The target is an SCP domain-containing protein from an unclassified Moorena.

Target sequence: MANNSAQSWANHLASNGIFKHSNTNNVGENLFVSYTTASSVDTATLANQAVTNWYEEVSDYDYANPGFSGKTGHFTQVVWKNSTQLGCGAAQGVKTIQGRQYNAFYVVCQYGPAGNVLGQFPNNVMKP

Starting nanobody, numbered sequentially rather than by an antibody scheme: QVQLQESGGGLVQAGGSLRLSCAASGSISSSAVMTWYRQAPGKQREWVATMFSNGRTDYASSVEGRFTLSRDNAKNTVYLQMNSLKPEDTAVYYCNLLQGGVSYWGQGTQVTVSS

In silico complex, binder last:
Amino acid sequence: MANNSAQSWANHLASNGIFKHSNTNNVGENLFVSYTTASSVDTATLANQAVTNWYEEVSDYDYANPGFSGKTGHFTQVVWKNSTQLGCGAAQGVKTIQGRQYNAFYVVCQYGPAGNVLGQFPNNVMKP
Amino acid sequence: QVQLQESGGGLVQAGGSLRLSCAASGSISSSAVMTWYRQAPGKQREWVATMFSNGRTDYASSVEGRFTLSRDNAKNTVYLQMNSLKPEDTAVYYCNLLQGGVSYWGQGTQVTVSS
């Protein structure tokens, strides 16, 4: 897993003002975007927000009924035991929302091997 | 789409108190995280306090013991009670909400603490 792939996708999102998965084969992927009027965002703040946003889905995860959900998929990828490689990239673009222009700061992280595989949640998403 | 509106800012003497509100509208996730940041003139925006989805709170050391987060039963409003205010607390205070891979920012509310 190379940071180049995640960075290339972050650049693509920023250049096109879009927010969608790359569908890169054999990787899991978490996406994050921050819309703000601030001209810059400290990288540590951006990274902390991304991880916090993704992990906090743990509050919706039901360990008694493990599986995939759109509400918990970021969390389960973050903690996926068998995902042993991580590459991340970040990029800045612009986005107009309801007639107002914002800077858009993207974070893309890709995980190898991909997580969120049906049938594998109990062994990869462990109770604390 | 989520929209955030801060309120409660103003001018207050050192040692005084203010209560900031951040009201969120739109579809709010049960895993949402609400955070206060502030930005003083000429400085970078700094983290102040975070309310996690389970109600746990965490504070910057510069405000711990003086600032308290709370949440309305309606669950769409977070409050920042600011006590024992100091001139160095003067800043624009911004509310932030994290959910679903997206960070949302309010427009900010000015807090000015005079000596």

All structures and binding outcomes here are computer predictions, not measurements.

Trial 1 changes the binder's valine 102 to phenylalanine, in CDR3, and the predicted binding verdict is favorable. Valine rests against target Val33 and Tyr35, with a backbone hydrogen bond to Asn53. Phenylalanine keeps only Tyr35 of these but reaches target Ile97 and Tyr102, a hydrophobic patch that plausibly suits a large ring. The pose shifts, bringing binder Tyr37 against target Thr45 and Asn48, while binder Ser30 and Ser53 lose their bonds to target Asp60 and Ser59. This variant becomes the reference, the design on which further replacements are made and judged.

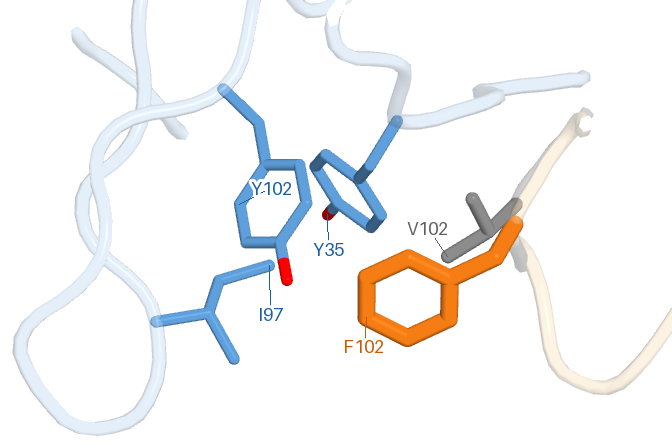
Valine 102 (gray) to phenylalanine (orange), with the old binder laid onto the new pose and target Tyr35, Ile97 and Tyr102 in blue. Here and below, any dashes link polar atoms that lie close in one sampled model; the text counts only contacts that most of the models share.

Trial 2 changes phenylalanine 52 to leucine and arginine 56 to lysine, both in CDR2. The computed effect on binding is strongly negative. In the reference, binder Phe52 lies across the target helix at Thr52, Tyr55 and Glu56, and binder Arg56 also leans on Tyr55. The variant has no reliable pose. Leucine may cover the helix less well than a ring, but the replacements are not separated here.

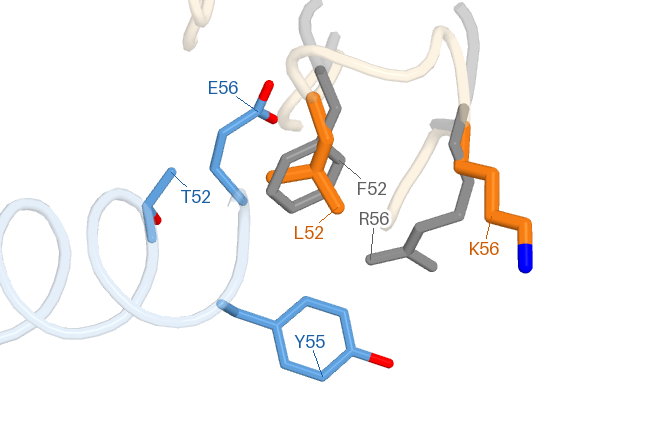
Phenylalanine 52 to leucine and arginine 56 to lysine, overlaid on the earlier pose beside target Thr52, Tyr55 and Glu56.

Trial 3 changes leucine 98 to threonine and serine 103 to lysine, in CDR3, and is predicted to leave the binder holding the target far less tightly. Binder Leu98 normally touches target Phe32 and Asn53. Binder Ser103 bonds through its backbone to target Tyr35 and Thr36, and also bonds to Gln49. The variant cannot be placed with confidence, so lost hydrophobic contact and crowding by lysine are only possibilities.

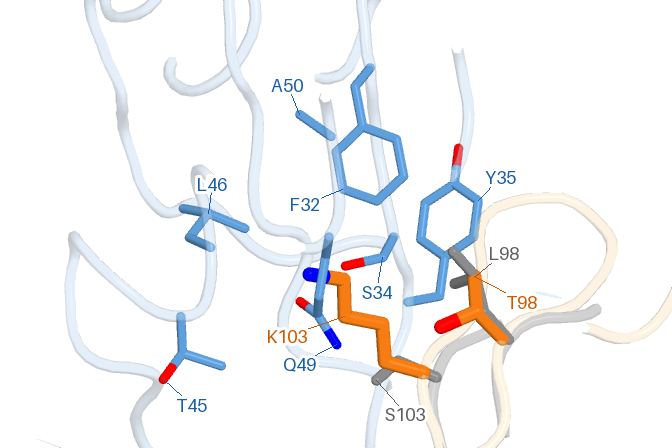
Leucine 98 to threonine and serine 103 to lysine, overlaid on the earlier pose near target Phe32, Tyr35 and Gln49.

Trial 4 changes serine 31 to arginine in CDR1 and phenylalanine 52 to tyrosine in CDR2. Swapping these in is expected to make a stronger binder. Serine only grazes target Glu56, whereas arginine forms salt bridges with Glu56 and Asp60. Tyrosine preserves the ring's contacts with target Thr52, Tyr55 and Glu56. Charge pairing is a plausible contributor, though neither replacement is tested alone. Both enter the reference.

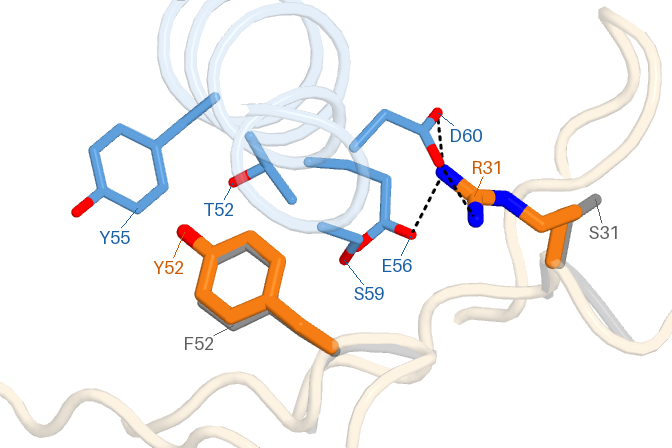
Serine 31 to arginine and phenylalanine 52 to tyrosine, with target Thr52, Tyr55, Glu56 and Asp60.

Trial 5 changes asparagine 54 to histidine, in CDR2, and the modelled verdict is neutral. Asparagine sits against target Ser59, and histidine hydrogen-bonds to it. Meanwhile, binder Arg31 loses its salt bridge to target Glu56, so gain and loss may roughly cancel. The reference keeps Asn54.

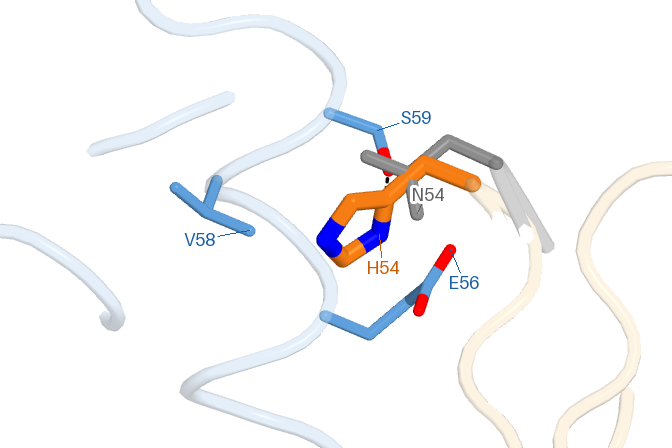
Asparagine 54 to histidine, with target Glu56, Val58 and Ser59.

Trial 6 changes leucine 98 to arginine, with a strongly negative effect on predicted binding. Leucine's packing against target Phe32 and Asn53 gives way to a salt bridge with Glu56, and the binder adopts a different pose. A long, charged side chain probably fits poorly where leucine sat, and the new salt bridge does not appear to compensate.

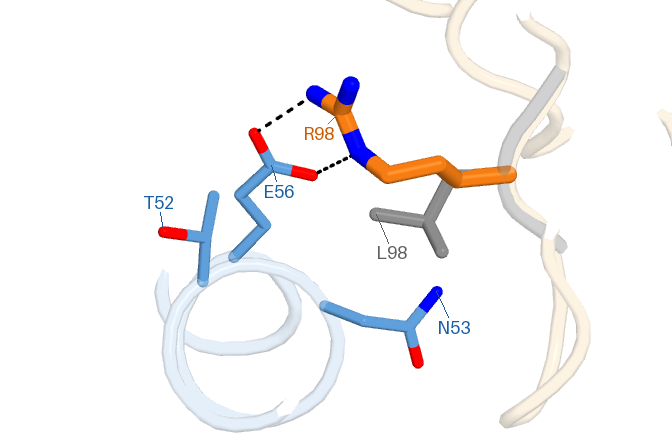
Leucine 98 to arginine, with the old binder laid onto the new pose near target Thr52, Asn53 and Glu56.

Trial 7 changes serine 53 to threonine, in CDR2, and the binder is predicted to bind less tightly. Both residues hydrogen-bond to target Glu56 through backbone and side chain, and threonine adds packing against it. These contacts do not explain the decline. Ser53 stays in the reference.

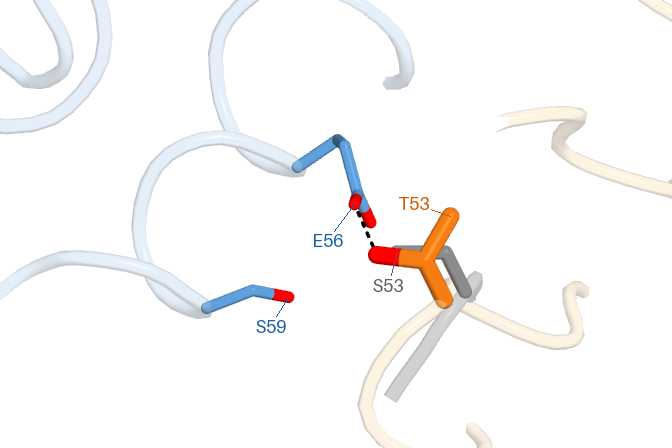
Serine 53 to threonine, with target Glu56 and Ser59.

Trial 8 changes tyrosine 52 to glutamine, a swap expected to make a much weaker binder. Tyrosine spreads over target Thr52, Tyr55 and Glu56, while glutamine only brushes Thr52 and Glu56. Since phenylalanine makes the same contacts as tyrosine, this helix surface seems to call for a broad aromatic face, which a flexible amide cannot supply.

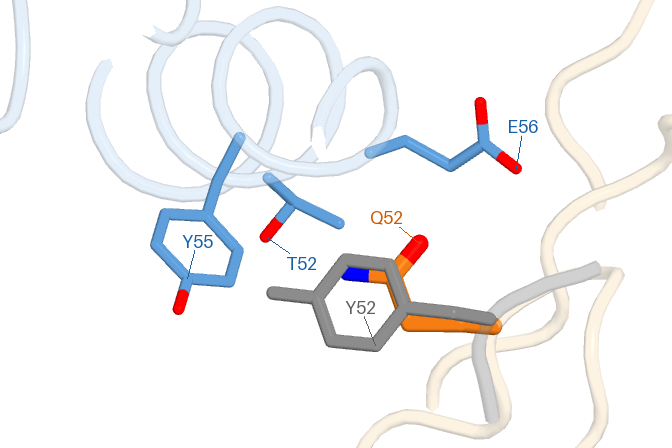
Tyrosine 52 to glutamine, with target Thr52, Tyr55 and Glu56.

Trial 9 changes leucine 98 to arginine and glycine 101 to aspartate, both in CDR3. The computed verdict is strongly unfavorable. In the reference, binder Leu98 meets target Phe32 and Asn53, and binder Gly101 pairs backbone to backbone with target Tyr35. No dependable pose emerges for the variant. Arg98 is already damaging alone, so this says little about aspartate.

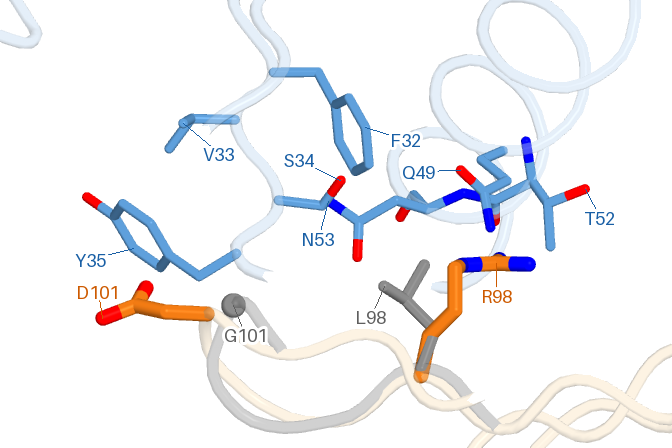
Leucine 98 to arginine and glycine 101 to aspartate, overlaid on the earlier pose near target Phe32, Tyr35 and Asn53.

Trial 10 changes arginine 31 to glycine and phenylalanine 102 to methionine, and the predicted effect is strongly negative. Glycine gives up the salt bridges to target Glu56 and Asp60. Methionine settles on target Val33 and Tyr35, much as valine did, and misses Ile97 and Tyr102. The pose shifts, and binder framework residues Tyr37 and Trp47 lose hold of target Asn48. Either replacement could be responsible, or both.

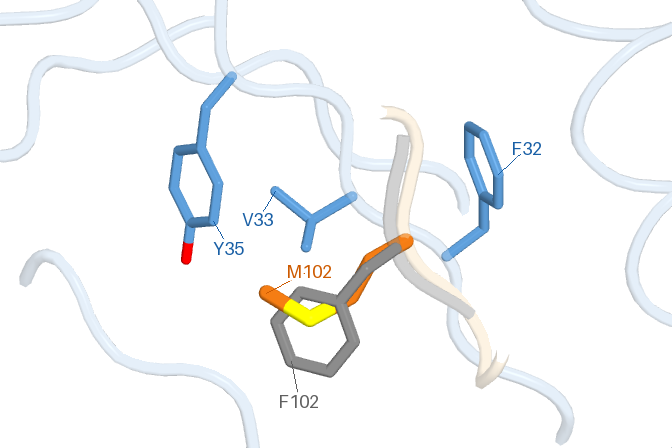
Phenylalanine 102 to methionine, with the old binder laid onto the new pose near target Phe32, Val33 and Tyr35.

Trial 11 changes arginine 31 to serine and phenylalanine 102 to glutamine, leaving a binder modelled to hold far less tightly. Serine touches target Glu56 but offers no charge. Glutamine leaves the hydrophobic patch for target Val33 and a backbone bond to Asn53. Again the pose shifts and the framework loses target Asn48. Among the residues tried at binder position 102, only phenylalanine reaches target Ile97 and Tyr102, which suggests that its ring helps set the pose.

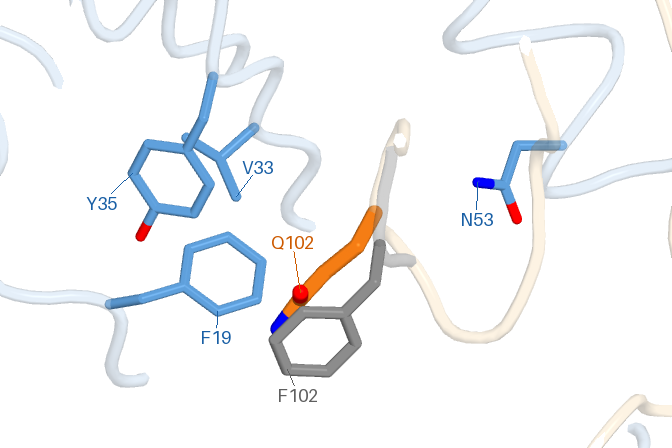
Phenylalanine 102 to glutamine, with the old binder laid onto the new pose near target Val33, Tyr35 and Asn53.

Trial 12 changes valine 33 to isoleucine in CDR1 and arginine 56 to lysine in CDR2. Together they are expected to give a stronger binder. Isoleucine lies against target Thr52 and Glu56 as valine does, perhaps filling the space better. Lysine gives up arginine's packing and hydrogen bond with target Tyr55 and finds no lasting partner. The contacts do not settle which replacement helps, and both enter the reference. Because Lys56 is tolerated here, Leu52 becomes the likelier cause of the decline in trial 2.

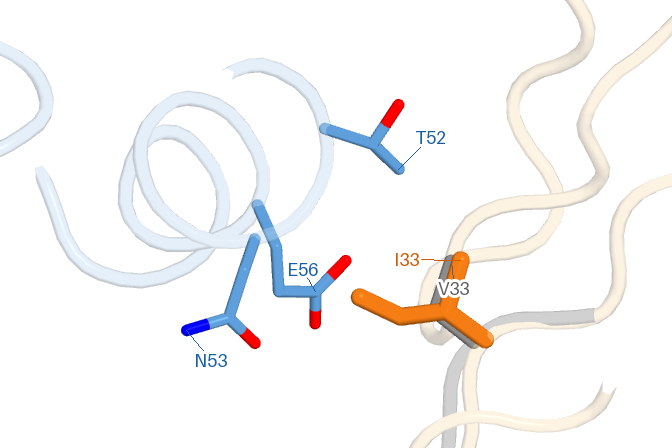
Valine 33 to isoleucine, with target Thr52, Asn53 and Glu56.

Trial 13 changes tyrosine 52 to arginine and glycine 101 to aspartate, and the predicted verdict is strongly unfavorable. The variant has no trustworthy pose. It lacks the ring that covers target Thr52, Tyr55 and Glu56, and it adds a charge where glycine bonds to the backbone of target Tyr35. Trial 8 suggests that losing the ring could be enough, although aspartate may contribute.

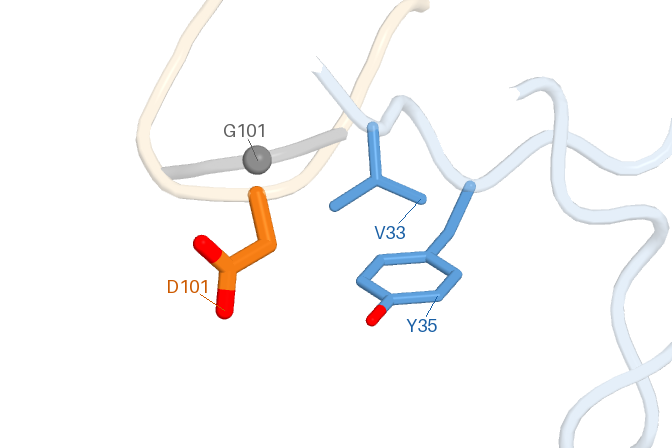
Glycine 101 to aspartate, overlaid on the earlier pose beside target Val33 and Tyr35.

Trial 14 changes isoleucine 33 to glutamate and glycine 101 to tyrosine. The modelled effect is strongly negative. Where isoleucine rests on target Thr52 and Glu56, glutamate hydrogen-bonds to Thr52 and the Asn53 backbone but brings its negative charge close to Glu56. Tyrosine keeps the backbone bond to target Tyr35 and adds packing with Val33 and Tyr35, while binder Tyr37 loses its packing against target Asn48. Charge repulsion may outweigh the new contacts, but Tyr101 cannot be cleared.

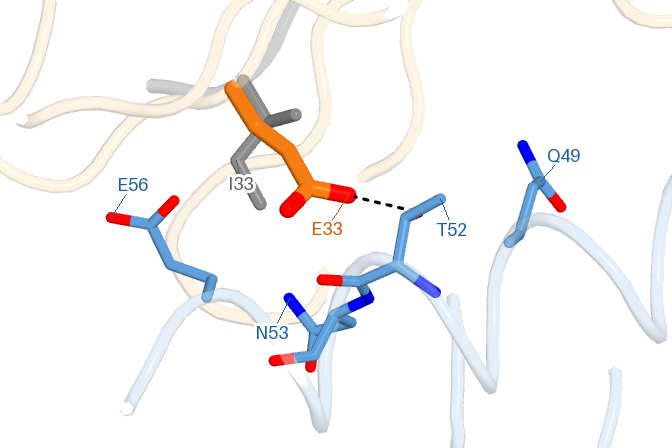
Isoleucine 33 to glutamate, with target Gln49, Thr52, Asn53 and Glu56.

Trial 15 changes arginine 31 to glycine and glycine 101 to threonine, and binding is predicted to be far looser. Glycine removes the salt bridge that binder Arg31 makes with target Asp60 in the current reference. Threonine puts a branched side chain beside the backbone bond to target Tyr35 and might disturb it. With no credible pose for the variant, the cause remains open.

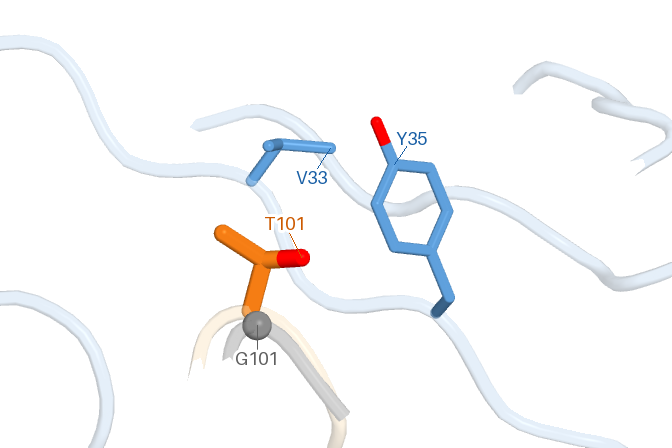
Glycine 101 to threonine, overlaid on the earlier pose beside target Val33 and Tyr35.

Trial 16 changes serine 103 to histidine, which is expected to leave a much weaker binder. Serine ties CDR3 to target Tyr35, Thr36 and Gln49, while the histidine variant cannot be positioned reliably. Space between the target's strand and helix may be too tight for a large side chain, a reading that also fits lysine in trial 3.

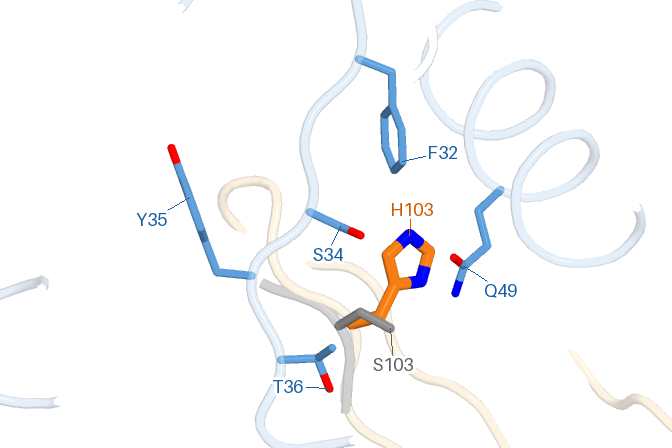
Serine 103 to histidine, overlaid on the earlier pose near target Ser34, Tyr35, Thr36 and Gln49.

The best design overall is the reference from trial 12, predicted to bind far better than the start. It carries Arg31, Ile33, Tyr52, Lys56 and Phe102.

Final sequence: QVQLQESGGGLVQAGGSLRLSCAASGSISSRAIMTWYRQAPGKQREWVATMYSNGKTDYASSVEGRFTLSRDNAKNTVYLQMNSLKPEDTAVYYCNLLQGGFSYWGQGTQVTVSS

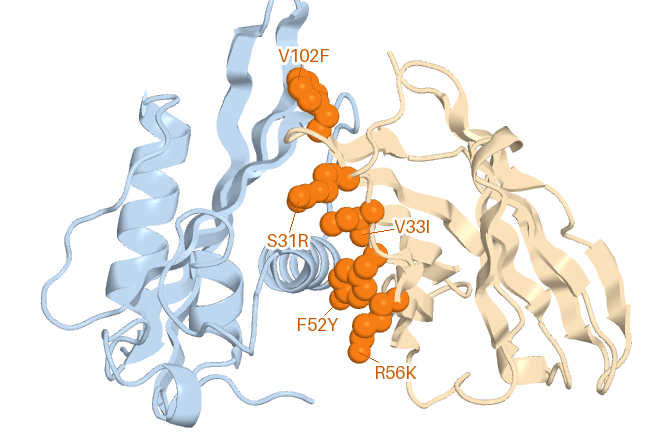
The final complex, with the target in pale blue, the binder in pale orange and the side chains that differ from the start as orange spheres.

The predictions favor a binder that grips both a helix and a neighboring strand of this target. Along the helix, they favor an aromatic ring at binder position 52 over target Thr52, Tyr55 and Glu56, an aliphatic residue such as isoleucine at binder 33, and serine at binder 53 to bond with Glu56. Arginine at binder 31 complements acidic target Asp60, though the evidence for positions 31 and 33 comes from paired replacements. Binder Tyr37, Trp47, Asn96 and Trp105, never varied here, add contacts around target Thr45, Asn48 and Gln49. Binder positions 54 and 56 appear more forgiving.

In CDR3, the predictions favor leucine at 98, phenylalanine at 102 to reach target Tyr35, Ile97 and Tyr102, and small residues on either side of that ring, Gly101 and Ser103, pairing with the strand backbone at target Tyr35. Glycine is the cautious choice, since it is never replaced alone. In the binder, the predictions argue against losing the ring at 52, threonine at 53, arginine at 98 and bulk at 103, and more tentatively against a negative charge at 33.